# Reshaping a minibinder against a glycerol-3-phosphate responsive antiterminator

The surface covered by the binder combined loops with a neighboring helix on the glycerol-3-phosphate responsive antiterminator from Lachnospiraceae. It offered exposed backbone, a nonpolar patch of proline, leucine and isoleucine, and several charged side chains. The 83-residue minibinder lay against it with its second and third helices.

Target sequence: MERRKEREIRELLDGCPVIAAVKDAESLERGIHSDIPLVFVLFGDICSIEEIVEKLKEAGKTVFVHLDLIQGLSGREVAVDFLKARTKADGIISTKINVVNYAEQQGFYTVFRVFLVDTKAYETLVKQRKQIHMDVLEILPGVMPRVIKKLVQSFPIPVIASGLIMEKEDVIEGLKAGAMAISTTNIKVWEM

Starting binder sequence: HESRAVLRREILRRFAPTAARIEARFGDEPIRLYVELKLAMWKMAQLYRRRGTPRGRRLGEVALDVAKEYARTRTRLVEEAAQ

Predicted complex (target, then binder):
Amino acid sequence: MERRKEREIRELLDGCPVIAAVKDAESLERGIHSDIPLVFVLFGDICSIEEIVEKLKEAGKTVFVHLDLIQGLSGREVAVDFLKARTKADGIISTKINVVNYAEQQGFYTVFRVFLVDTKAYETLVKQRKQIHMDVLEILPGVMPRVIKKLVQSFPIPVIASGLIMEKEDVIEGLKAGAMAISTTNIKVWEM
Amino acid sequence: HESRAVLRREILRRFAPTAARIEARFGDEPIRLYVELKLAMWKMAQLYRRRGTPRGRRLGEVALDVAKEYARTRTRLVEEAAQ
Repeated sequence: MERRKEREIRELLDGCPVIAAVKDAESLERGIHSDIPLVFVLFGDICSIEEIVEKLKEAGKTVFVHLDLIQGLSGREVAVDFLKARTKADGIISTKINVVNYAEQQGFYTVFRVFLVDTKAYETLVKQRKQIHMDVLEILPGVMPRVIKKLVQSFPIPVIASGLIMEKEDVIEGLKAGAMAISTTNIKVWEM
Repeated sequence: HESRAVLRREILRRFAPTAARIEARFGDEPIRLYVELKLAMWKMAQLYRRRGTPRGRRLGEVALDVAKEYARTRTRLVEEAAQ
């Protein structure tokens, strides 16, 4: 079962080398009309998230919601239950291990998001990796090819890079280093 | 109607000039080569889908399968380089 789910997430990412990360109403509209099949929702609130997800699903998108960024939702398991009950989101993104693990139990695709600001953040991630039931590891910033390469070698699951992606060469370098996809809010990169 | 094999041959025929240019430029860098092939075919798949016709959707789907094949080759090469 988990091996089947892993093959399914790899298949999705192989077909979506650039992920449209939407951060406001403008980027949501642009994401709806883009050719990109996987969308990360990085904004919204408890009142709007249901409609945001519905619009994307009606446009045929696979939708992952960054739970931590939804105003009015806490970083607790009940917030996962809310998204499951009220939306057709396919996946959950969080920086919190308890949220990721619970979302996995509830049948979501899961992305564990990590800001690699220093060596301690990197070491903590490696130390805790067996405790995190994630389908995908997302790291920021996305323009660290040597770090991406090390993480790809260290983790059996797909790695996504995001943050500071400004042009096509940034995407190429991330993919060359071993990331399976690059997530970006930069609409010019969606259109490359 | 047309089989997936027939659509695949048409896609590869149309892609051949693009593939040749990418190979000429990046042939000595296997990982970069397959990243470039993947992205170019992915864009071709999206252009077919954008036509909005049943045939365009079928061509887009088959082209996407080709892009995924390039992606799998890239992944295999990355894994081999890590060893």

All structures, and the effect of every substitution, were inferred from computational predictions rather than measured.

## Candidate 1: p.Arg74Ala

In the p.Arg74Ala variant, the binder's predicted hold on the target was weaker than in the starting design. Arg74, on binder helix 3, had hydrogen-bonded to the backbone of target Leu175 and Ala179 and rested against Gly178. Alanine, whose short side chain cannot donate hydrogen bonds, kept no lasting contact. Binder Lys43 also lost its bond to the backbone of target Met192. The starting design remained the running best.

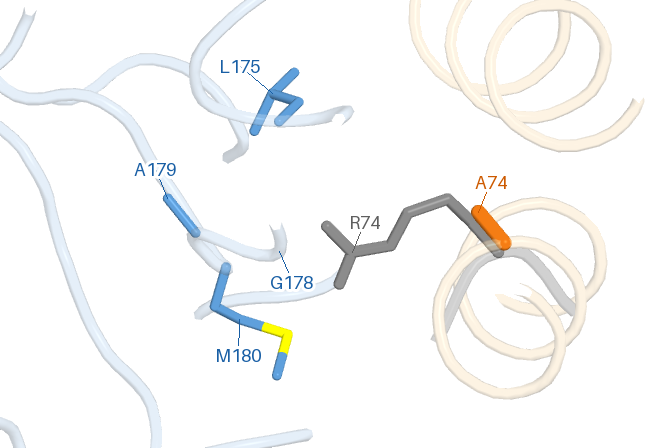
The p.Arg74Ala site near target Leu175, Gly178 and Ala179, with the old side chain gray, the new one orange and target residues blue. Each close-up shows one of several predicted models, with close polar atoms joined by dashes; only those that persist from model to model count as bonds in the text.

## Candidate 2: p.Trp42Tyr

When introduced into this binder, p.Trp42Tyr improved predicted binding. On binder helix 2, tryptophan had touched target Pro17 and Ile36 and hydrogen-bonded to the Gly15 backbone, whereas tyrosine kept only the Pro17 contact. The smaller ring may have fitted more easily, but the contacts alone did not explain the gain. This candidate became the running best.

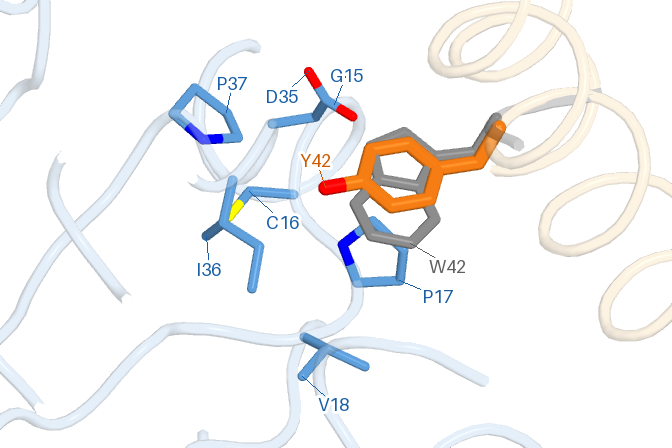
The p.Trp42Tyr site beside target Gly15, Pro17 and Ile36.

## Candidate 3: p.Arg14Gln and p.Lys38Tyr

With p.Arg14Gln and p.Lys38Tyr, the variant far outperformed the running best in modelled binding. Position 14, on binder helix 1, had no persistent target contact before or after. On helix 2, Lys38 had leaned on target Pro17; tyrosine kept that contact, added packing against Gly15 and hydrogen-bonded to the backbone of Gly15 and Cys16. Elsewhere, binder Val35 reached target Lys176, while binder Lys68 lost its salt bridge to target Glu11.

A ring tipped with a hydroxyl can both cover a loop and bond to its backbone, making Tyr38 the likelier contributor, although neither substitution was tested alone. Both joined Tyr42 in the running best.

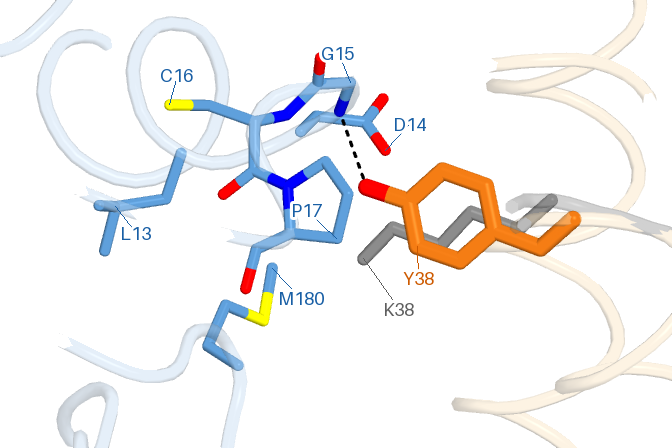
The p.Lys38Tyr site beside target Gly15, Cys16 and Pro17.

## Candidate 4: p.Arg32Tyr

The model suggested that p.Arg32Tyr left affinity for the target lower than before. Arg32, on binder helix 2, had formed salt bridges with target Glu169 and Glu173 and lain against Ile172 and Lys176. Neutral tyrosine retained only the Lys176 contact. New salt bridges elsewhere, including one from binder Glu36 to target Lys176, apparently did not compensate, and the substitution was dropped.

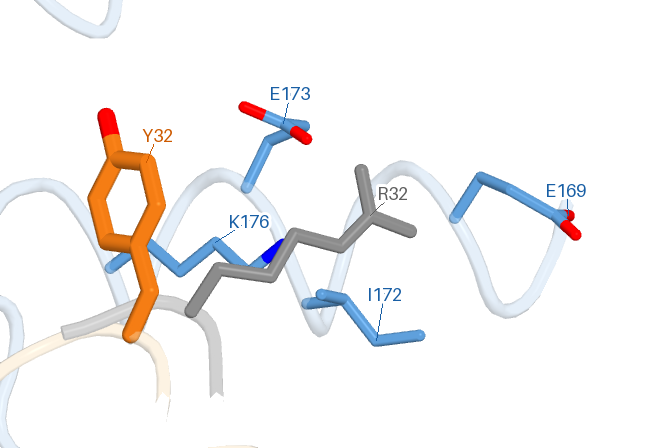
The p.Arg32Tyr site with target Glu169, Ile172, Glu173 and Lys176.

## Candidate 5: p.Glu36Lys and p.Leu64Tyr

In the variant carrying p.Glu36Lys and p.Leu64Tyr, the computed hold on the target was far weaker. Glu36, on binder helix 2, had grazed target Ile172, and Leu64, on helix 3, had covered target Gly15. The variant could not be placed reliably, so its contacts were unknown. Either the charge reversal or the larger ring might have been responsible, and neither was kept.

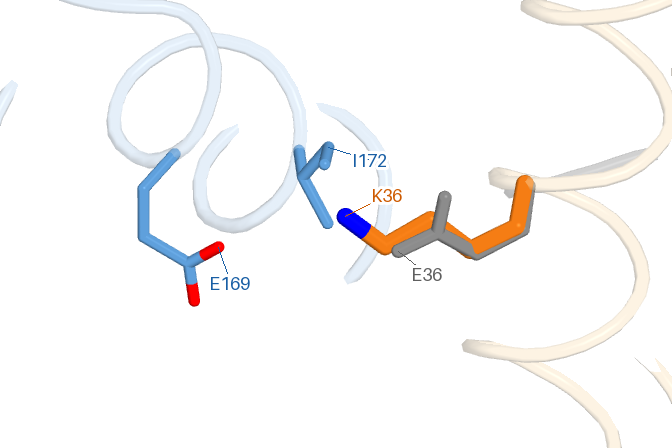
The p.Glu36Lys site near target Glu169 and Ile172, with the variant laid onto the earlier design's pose.

## Candidate 6: p.Glu36Arg and p.Tyr42Leu

Introduced together, p.Glu36Arg and p.Tyr42Leu severely impaired predicted binding. A positive side chain again replaced binder Glu36 near target Ile172, while binder position 42 lost the ring that had met target Pro17. No trustworthy arrangement of the complex emerged, and the two effects could not be separated. Both substitutions were discarded.

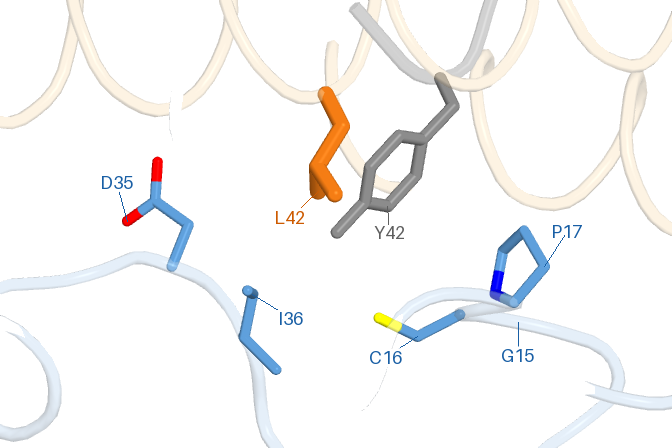
The p.Tyr42Leu site near target Gly15, Pro17 and Ile36.

## Candidate 7: p.Lys43Glu

The p.Lys43Glu variant underperformed the running best in predicted binding. Lys43, on binder helix 2, had hydrogen-bonded to the backbone of target Glu191 and pressed against Met192. Glutamate only brushed target Lys168 and Met192. It could not donate the same bond and was probably ill suited to this acidic end of the target chain, so lysine stayed.

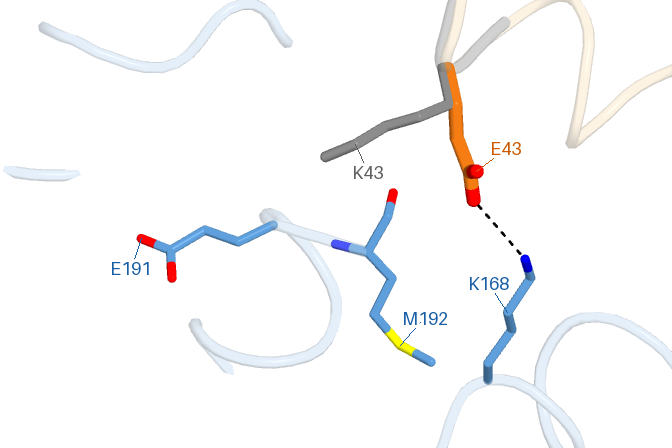
The p.Lys43Glu site with target Lys168, Glu191 and Met192.

## Candidate 8: p.Glu36Arg and p.Arg74Tyr

The model suggested that p.Glu36Arg with p.Arg74Tyr left affinity far lower than before. The pair reversed the binder's charge beside target Ile172 and removed the arginine that bonded to the backbone of target Leu175 and Ala179. The binder's placement was too uncertain to reveal new contacts, and the pair was set aside.

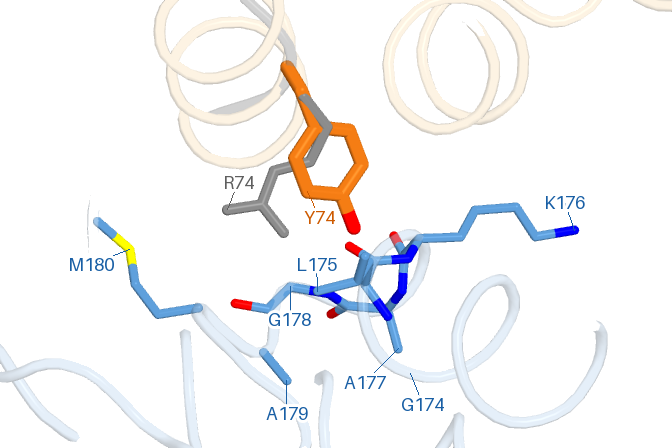
The p.Arg74Tyr site near target Leu175, Gly178 and Ala179, with the variant superposed on the earlier design's pose.

## Candidate 9: p.Tyr42Phe

In the p.Tyr42Phe variant, the binder's predicted hold was essentially unchanged. Phenylalanine sat against target Pro17 as tyrosine had, and binder Tyr38 and Ala71 picked up contacts with target Asp14. The hydroxyl at binder position 42 therefore seemed dispensable. The running best kept tyrosine.

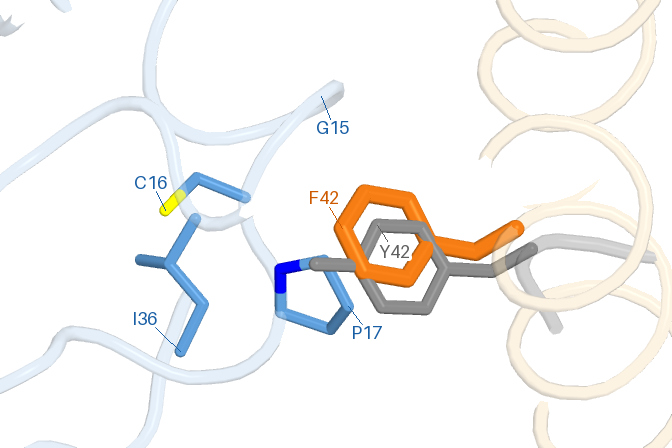
The p.Tyr42Phe site beside target Gly15, Cys16 and Pro17.

## Candidate 10: p.Tyr38Phe and p.Leu39Arg

When introduced into the binder, p.Tyr38Phe and p.Leu39Arg greatly impaired modelled binding. The first removed the hydroxyl suited to bonding with the backbone of target Gly15 and Cys16. The second put a charge on binder helix 2 where leucine had nestled among target Pro17, Leu175 and Met192. Burying a charge is usually costly, but without a dependable structure or separate tests, the cause stayed open. Neither was retained.

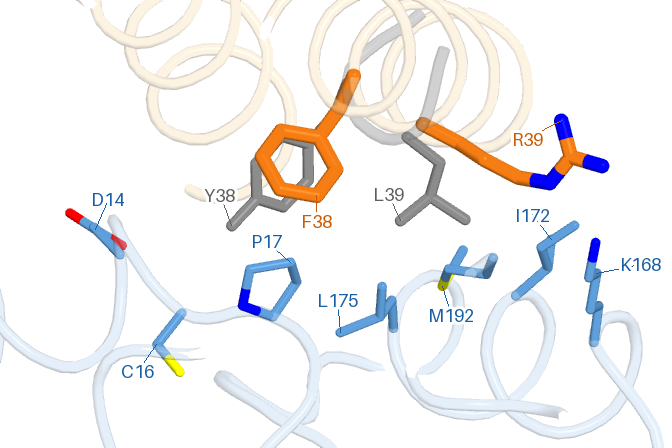
The p.Tyr38Phe and p.Leu39Arg sites with target Cys16, Pro17, Leu175 and Met192.

## Candidate 11: p.Lys68Pro

The p.Lys68Pro variant's computed binding fell short of the running best. Lys68, on binder helix 3, had touched target Asp14 and Gly15. Proline reached only Asp14, and binder Leu64 also lost contact with target Gly15. Proline lacks the backbone hydrogen that a helix relies on, so local distortion was a plausible cause. Lysine was kept.

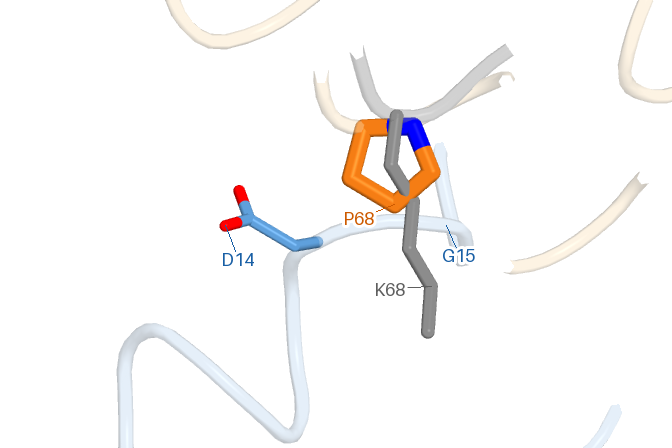
The p.Lys68Pro site next to target Asp14 and Gly15.

## Candidate 12: p.Ala71Val and p.Val78Ile

According to the model, p.Ala71Val with p.Val78Ile left affinity much lower than before. On binder helix 3, Ala71 had skimmed target Asp14, and Val78 had rested on target Gly178. Both substitutions added bulk, perhaps more than this face of the helix could accommodate, but no reliable binding mode was available to confirm crowding at either site. The pair was dropped.

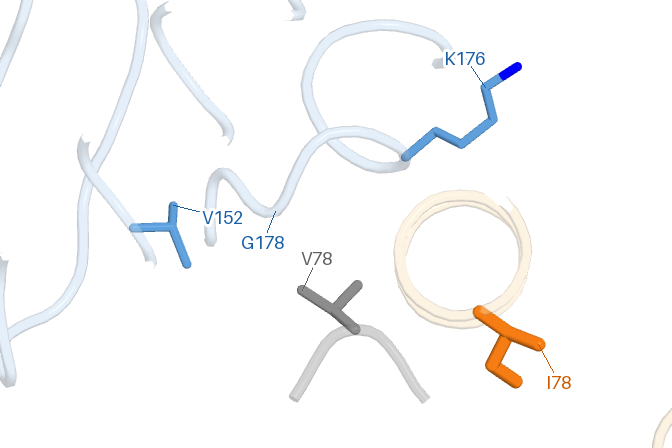
The p.Val78Ile site near target Val152, Lys176 and Gly178, with the variant overlaid on the earlier design's pose.

## Candidate 13: p.Arg74Tyr

With p.Arg74Tyr alone, the binder's expected hold on the target was weaker. Tyrosine lay against target Leu175 but lacked arginine's bonds to the Leu175 and Ala179 backbone, and binder Val78 lost contact with target Gly178. As with alanine, the missing hydrogen bonds offered a likely explanation, and arginine stayed. Candidate 8 had suffered a larger loss, implying that p.Glu36Arg added harm of its own there.

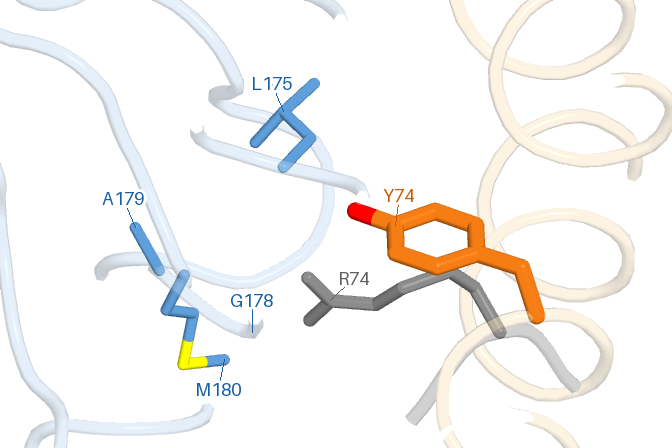
The p.Arg74Tyr site beside target Leu175, Gly178, Ala179 and Met180.

## Candidate 14: p.Gln46Met

Introducing p.Gln46Met had no appreciable effect on predicted binding. At this position on binder helix 2, polar glutamine and nonpolar methionine both touched target Asp35, suggesting that the contact did not depend on the amide. Glutamine remained in the running best.

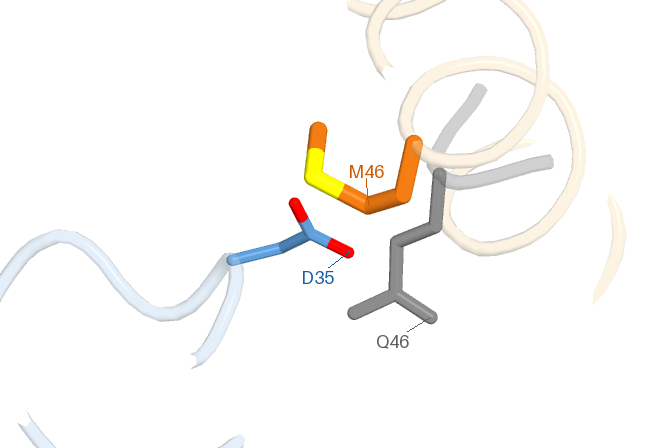
The p.Gln46Met site next to target Asp35.

## Candidate 15: p.Tyr38Phe and p.Arg72His

The variant with p.Tyr38Phe and p.Arg72His fell far below the running best in modelled binding. Binder Phe38 still met target Pro17, but lost the packing against Gly15 and the backbone bonds to Gly15 and Cys16. On binder helix 3, His72 replaced a salt bridge to target Asp14 with a hydrogen bond and packing. The result fitted an important role for the Tyr38 hydroxyl, though the lost charge pair could also have mattered. Neither substitution was kept.

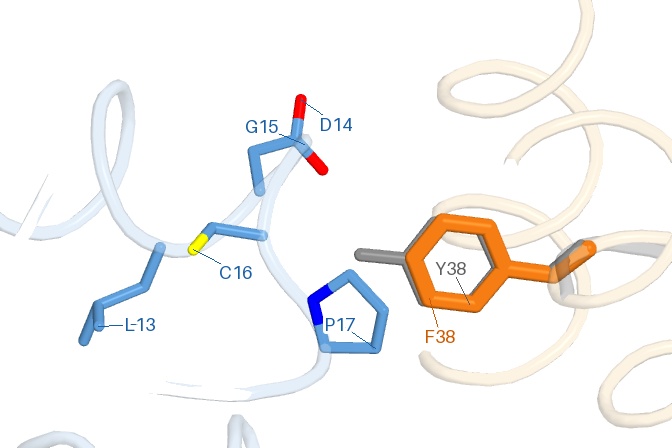
The p.Tyr38Phe site with target Asp14, Gly15, Cys16 and Pro17.

## Candidate 16: p.Lys68Arg

The model suggested that p.Lys68Arg left affinity about where it was. Arginine preserved the positive charge and the contact with target Asp14, adding a bond to that residue's backbone. It no longer touched target Gly15, which binder Tyr42 now reached. These changes seemed to balance out, and the running best kept lysine.

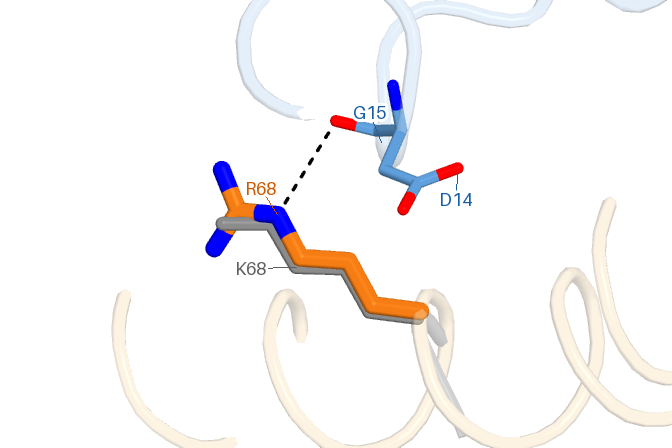
The p.Lys68Arg site beside target Asp14 and Gly15.

## The resulting design

The best design overall was candidate 3, which carried p.Arg14Gln, p.Lys38Tyr and p.Trp42Tyr. Its interface was modelled with confidence, and its predicted binding far exceeded that of the starting design.

Final binder sequence: HESRAVLRREILRQFAPTAARIEARFGDEPIRLYVELYLAMYKMAQLYRRRGTPRGRRLGEVALDVAKEYARTRTRLVEEAAQ

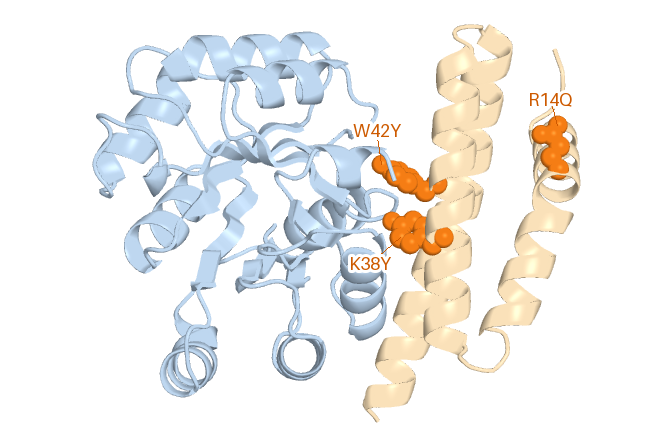
The final complex, with the target pale blue, the binder pale orange and the side chains changed from the start shown as orange spheres.

## What this target wanted from a binder

Where the target exposed its backbone, the predictions favored hydrogen-bonding side chains: binder Tyr38 at target Gly15 and Cys16, binder Arg74 at target Leu175 and Ala179, and binder Lys43 at target Glu191. They also favored a positive residue at binder position 32, facing target Glu169 and Glu173, and tyrosine or phenylalanine over tryptophan at binder position 42, against target Pro17. In the best design, binder Val35 and Leu39 covered the nonpolar patch around target Leu175, and binder Arg72 paired with target Asp14. Binder position 46 tolerated methionine, and position 68 tolerated arginine.

On the binder, the predictions disfavored alanine or tyrosine at 74, tyrosine at 32, glutamate at 43, proline at 68 and, probably, a positive charge at 36. Removing the hydroxyl at 38, the ring at 42 or the charge at 72, adding charge at 39, and adding bulk at 64, 71 or 78 all warranted caution, although each was seen only alongside another substitution.